Biochemist: The target is a fibronectin type-III domain-containing protein from Mesocestoides corti: MQLALIVITSSRLEANTMIFVDPPAPAVVTVTSVSTTSVVVRVEKPTDATGIGRYEVRVDGVGTTPACTIPSGDKLECQVDGLRPGTEYKVAVNSCISGTAPAVCSEDTRASGWTRPNGEFN

The starting design is a 75-residue minibinder: SREEAVKALARAAFQYAREDSPETREALLESIREAHRQGVSEEQIDNQKNFAVEEALKRGDLEGVEEVLEIFAAN

Backbone model:
Amino acid sequence: MQLALIVITSSRLEANTMIFVDPPAPAVVTVTSVSTTSVVVRVEKPTDATGIGRYEVRVDGVGTTPACTIPSGDKLECQVDGLRPGTEYKVAVNSCISGTAPAVCSEDTRASGWTRPNGEFN
Amino acid sequence: SREEAVKALARAAFQYAREDSPETREALLESIREAHRQGVSEEQIDNQKNFAVEEALKRGDLEGVEEVLEIFAAN
């Protein structure tokens, strides 16, 4: 029985070690103020984005997860609303494979930005 | 587990779409076999077939489409 177990283990190891990779993470994420209560998150896709179907945006301290989902394409941006004025928000974005449940996604690319402050002068 | 088999199948189809090689082909075949063994639904397996077909079509690779269909048909 020991010999049969060793053979089975070797076969699994060979099959499993070569192929299973996660998608590459977004190359760049930027966060730009739009109003006192909103920001725009912009994403630069990784160099080889083959097979990536979407980018999921999370904002620290915001209860909705994801805060938005950006379909793969040429212009990757999403506006996040319902934020507090004059506040810094930290953002994480990952890349996810097309059409999977459960989702298979990359590590996060992180950035931060500010909403505009209240009380702008005249 | 069934969930692990679905994820492994998705990763194998993804890697195959990015790099068509004997290694990625064999890994995809094995992940399909494992998905069947773990009771992954035919619908979920077909979703990955459709994904791989779509990726081949995006690059204009009609021979690649045929290869994908053969891989999934081989069970």

Where do they meet?

Structural biologist: Mostly on target loops. Binder helix 1 runs along target I19 to P23, D48 to G51 and I97 to V104. Helix 3 also meets the latter two stretches, and helix 2 reaches target M18. All structures and effects here come from computation, not from experiment.

Biochemist: What do the binder substitutions R to V at position 11 and F to L at position 14 do?

Structural biologist: The variant scores far below the start and cannot be placed reliably. In helix 1, R11 forms a salt bridge with target D22, while F14 contacts target P23, G51 and I97. Valine cannot supply that charge, though neither substitution is isolated.

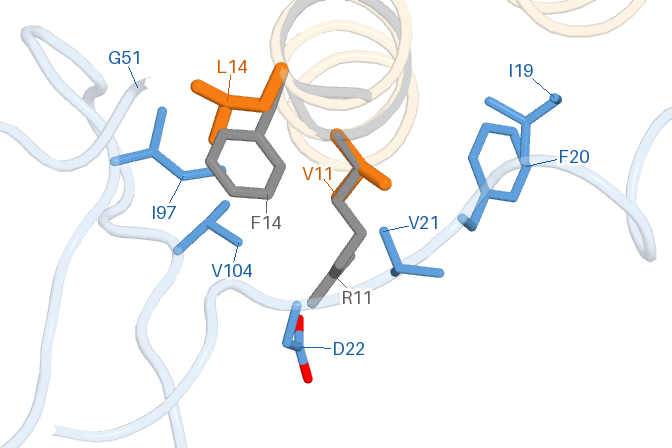
Binder R to V at 11 and F to L at 14, overlaid on the starting pose near target D22 and I97, with old side chains gray, new ones orange and target residues blue. The close-ups each come from a single predicted structure, whose polar contacts are dashed; the text follows the consensus of the predictions, so the two can differ.

Biochemist: And A to I at position 10, F to I at 14 and A to V at 17?

Structural biologist: The predicted effect is strongly negative, with no dependable arrangement. Binder A10 rests against target T100, and A17 grazes target T50. Three beta-branched residues may crowd this face or strain the helix.

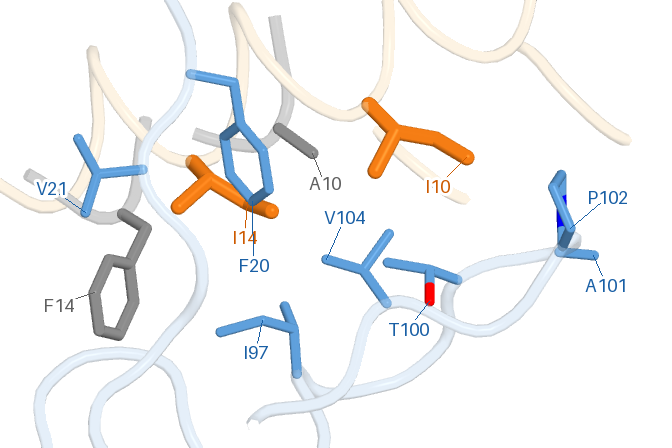
Binder A to I at 10 and F to I at 14, near target I97 and T100.

Biochemist: What about Q to N at position 48 with F to M at 51?

Structural biologist: That is computed to be favorable and becomes the parent, the design that subsequent substitutions build on. In helix 3, position 48 stays peripheral. M51 keeps target G51 and S98 but gives up I97, while binder E55 gains target T50 and a hydrogen bond to the G51 backbone. Flexible methionine may let the helix settle differently.

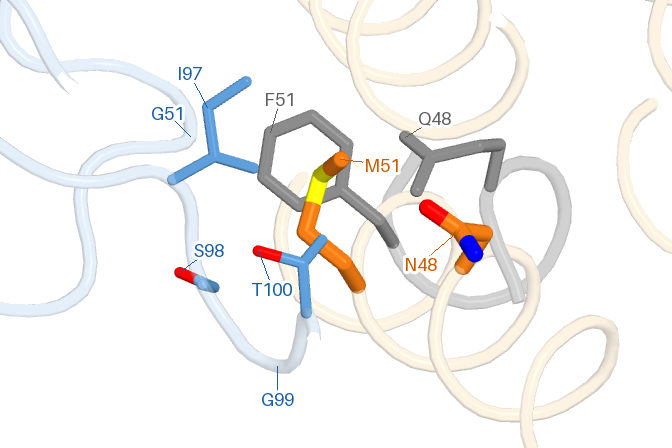
Binder Q to N at 48 and F to M at 51, near target G51, S98 and T100.

Biochemist: Suppose we combine F to L at position 14, M to F at 51 and E to A at 55?

Structural biologist: It scores far below the parent. L14 retains target P23 and I97, but A55 cannot hydrogen-bond to target G51, and binder R18 loses its backbone bonds to target D48 and T50. Those losses may matter together.

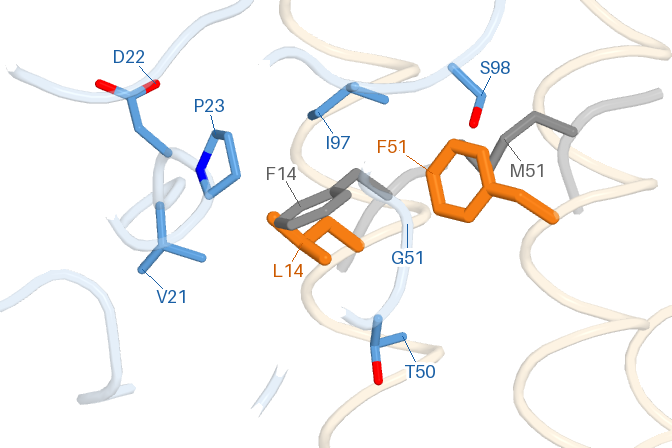
Binder F to L at 14 and M to F at 51, near target P23, G51 and I97.

Biochemist: How about E to K at position 3, Q to L at 15 and N to T at 48?

Structural biologist: That is computed to be highly unfavorable. The parent's E3 contacts target P102, its Q15 meets target M18, and its N48 brushes target T100. The variant's placement is too uncertain to reveal a cause.

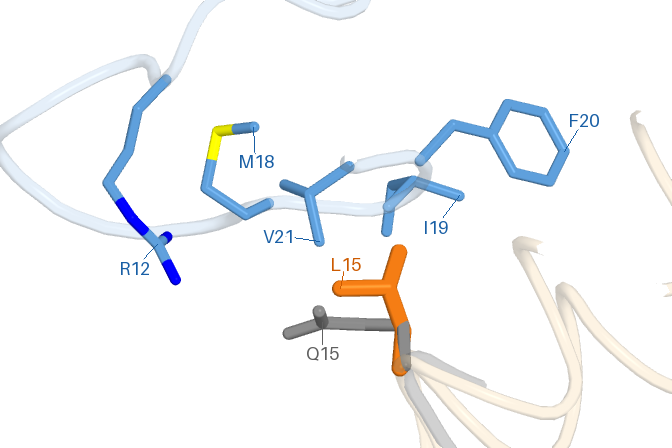
Binder Q to L at 15, overlaid on the parent's pose near target M18 and I19.

Biochemist: And R to K at position 18 alone?

Structural biologist: The predicted effect is large and negative. Lysine keeps the salt bridge to target D48 but loses the hydrogen bonds to the D48 and T50 backbone. Charge alone seems insufficient; arginine's longer reach and broad guanidinium group probably suit this loop.

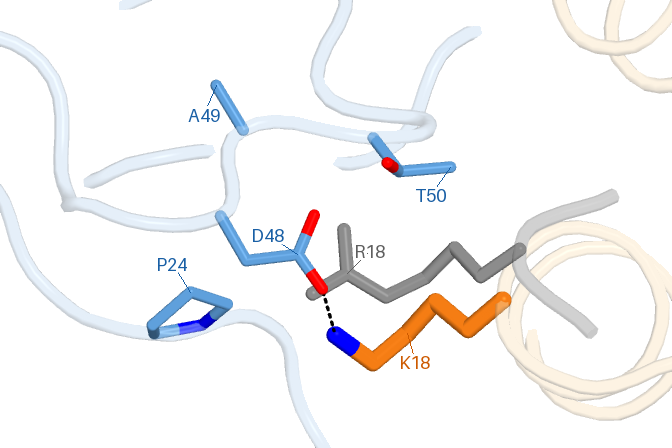
Binder R to K at 18, beside target D48 and T50.

Biochemist: What does Q to A at position 15 do?

Structural biologist: It scores above the parent and replaces it. Where glutamine touched target M18, alanine sits against I19 and V21, and binder F14 gains target D22 and I52. A methyl group probably lets helix 1 nestle closer to this hydrophobic stretch.

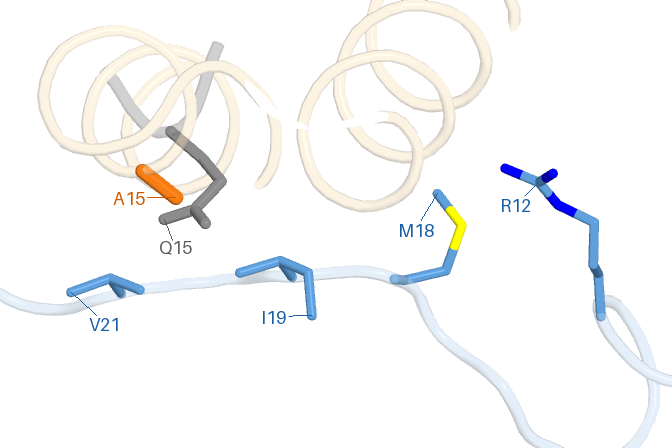
Binder Q to A at 15, near target M18, I19 and V21.

Biochemist: And A to H at position 17?

Structural biologist: It is computed to be very unfavorable. Histidine presses on target T50, which alanine only skims, but binder E55 loses T50, R11 loses target V21, and F14 loses target I52. The ring may displace its neighbors.

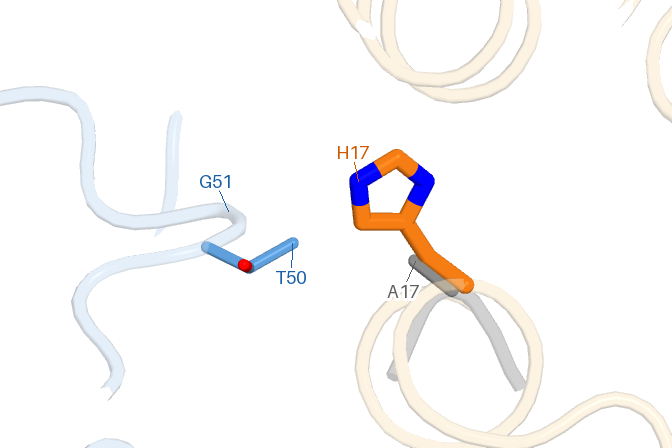
Binder A to H at 17, beside target T50 and G51.

Biochemist: What about A to Q at position 15 with E to A at 55?

Structural biologist: The predicted effect is negative. Glutamine only brushes target I19 and V21, consistent with the earlier preference for alanine. A55 also forfeits the hydrogen bond to target G51, though its share is unclear.

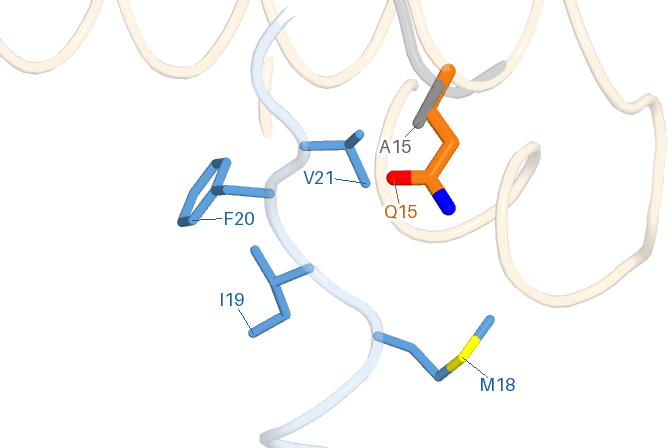
Binder A to Q at 15, near target I19 and V21.

Biochemist: How do K to V at position 7, E to W at 26 and A to F at 27 fare?

Structural biologist: Together they score far below the parent. V7 keeps target V104 but loses P102. In helix 2, W26 makes no lasting contact, and F27 meets target T17 instead of I19. Binder R11 and A12 also lose packing, suggesting a shifted helix 1.

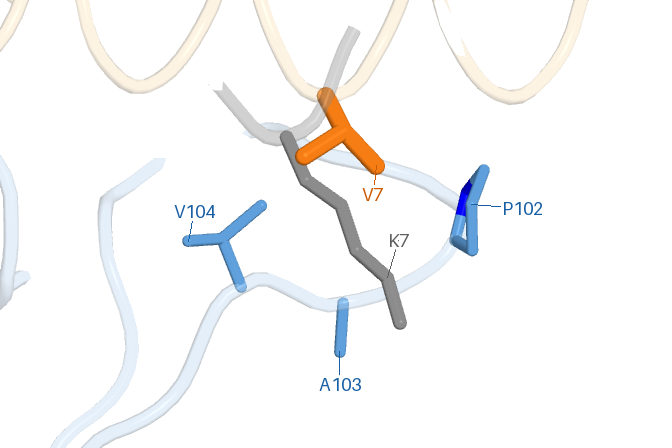
Binder K to V at 7, near target P102 and V104.

Biochemist: And F to E at position 14?

Structural biologist: That is computed to be strongly unfavorable, and no trustworthy complex emerges. F14 occupies a largely nonpolar patch including target V21, P23, P24, I52 and I97, where burying a carboxylate is probably costly.

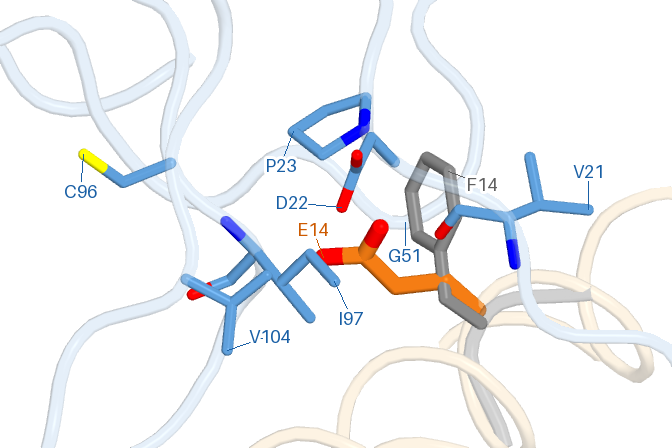
Binder F to E at 14, overlaid on the parent's pose near target V21, P23 and I97.

Biochemist: What about V to S at position 6 with K to R at 49?

Structural biologist: The predicted effect is positive, and both carry forward. Serine trades valine's packing against target P102 for a hydrogen bond to the A101 backbone. Neither residue at binder position 49 steadily touches the target, so that bond is a plausible but unisolated explanation.

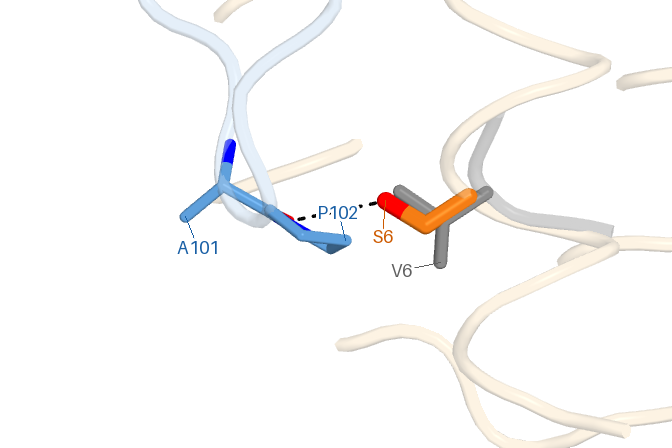
Binder V to S at 6, beside target A101 and P102.

Biochemist: And F to L at position 14, E to A at 19 and A to V at 52?

Structural biologist: This variant scores above the parent and takes over. Leucine keeps target V21, P23 and I97 and adds T50, but covers less of the patch. Binder A19, in a loop, and V52, in helix 3, make no stable target contact, and R18 loses its backbone hydrogen bonds, so those appear dispensable here. The contacts do not explain the gain.

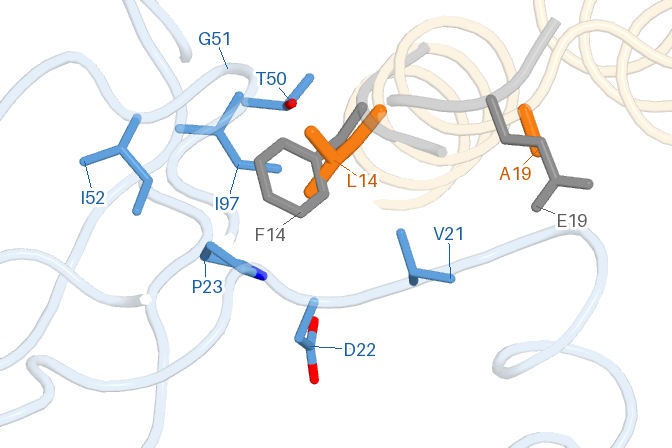
Binder F to L at 14 and E to A at 19, with target V21, P23 and I97.

Biochemist: What follows from L to S at position 14 with N to H at 47?

Structural biologist: A strongly negative predicted effect. Serine scarcely reaches target V21, T50 and I97, probably leaving the patch underfilled. Histidine touches target G99 but lacks asparagine's hydrogen bond to its backbone. Either loss could matter.

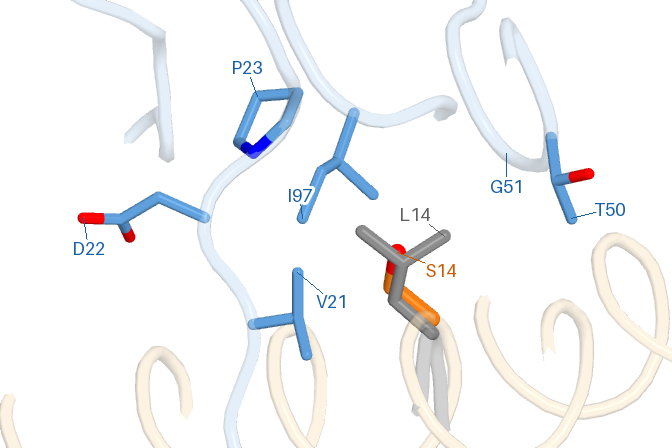
Binder L to S at 14, near target V21, T50 and I97.

Biochemist: How about A to I at position 27 with E to M at 55?

Structural biologist: The pair scores far below the parent, without a reliable docking position. Isoleucine may crowd target I19, where alanine fits, and methionine cannot reproduce glutamate's hydrogen bond to target G51.

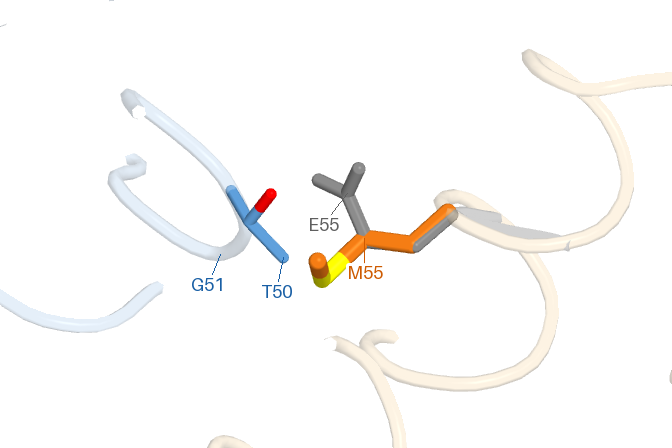
Binder E to M at 55, overlaid on the parent's pose near target T50 and G51.

Biochemist: And R to S at position 11?

Structural biologist: It is computed to be highly unfavorable. Serine hydrogen-bonds to the target V21 backbone but loses the D22 salt bridge and packing against F20, V21 and V104. Arginine seems to contribute both its charged tip and its long aliphatic stem.

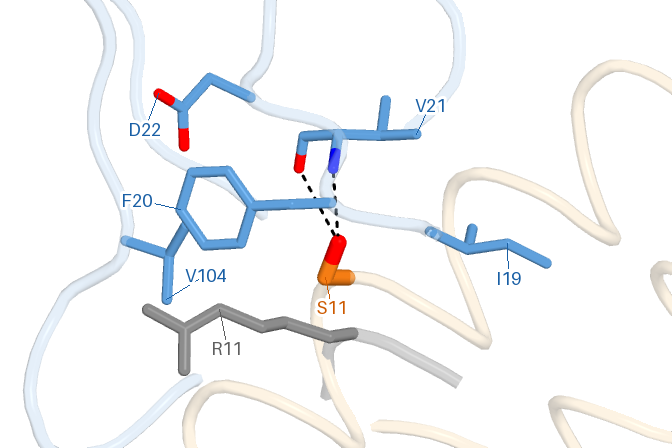
Binder R to S at 11, near target F20, D22 and V104.

Biochemist: Which design comes out best overall?

Structural biologist: The one combining S6, L14, A15, A19, N48, R49, M51 and V52, which scores far above the start with a confidently predicted interface: SREEASKALARAALAYARADSPETREALLESIREAHRQGVSEEQIDNNRNMVVEEALKRGDLEGVEEVLEIFAAN

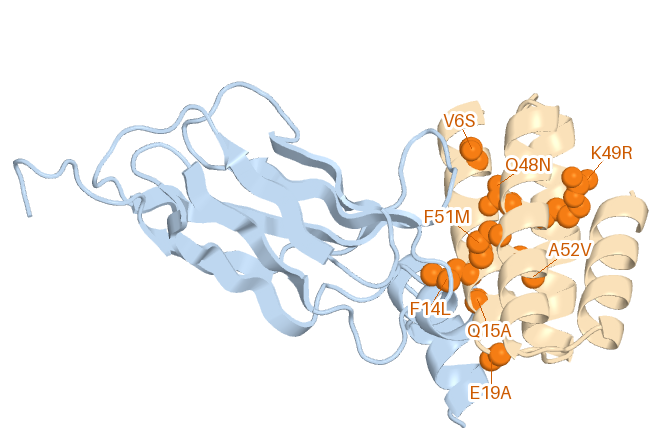
The final complex, with the target pale blue, the binder pale orange and side chains that differ from the start as orange spheres.

Biochemist: So what does this target want from a binder?

Structural biologist: On helix 1, the predictions favor arginines at 11 and 18 facing target D22 and D48, a sizable hydrophobe at 14, leucine or phenylalanine depending on context, and alanines at 15 and 17. With less isolated evidence, they favor methionine at 51, a small residue at 27, and polar side chains that bond to target backbone: binder S6 and Q44 to A101, N47 to G99, and E55 to G51. They disfavor shortening either arginine, placing a charged or small polar residue at 14, and adding bulk at 15 or 17.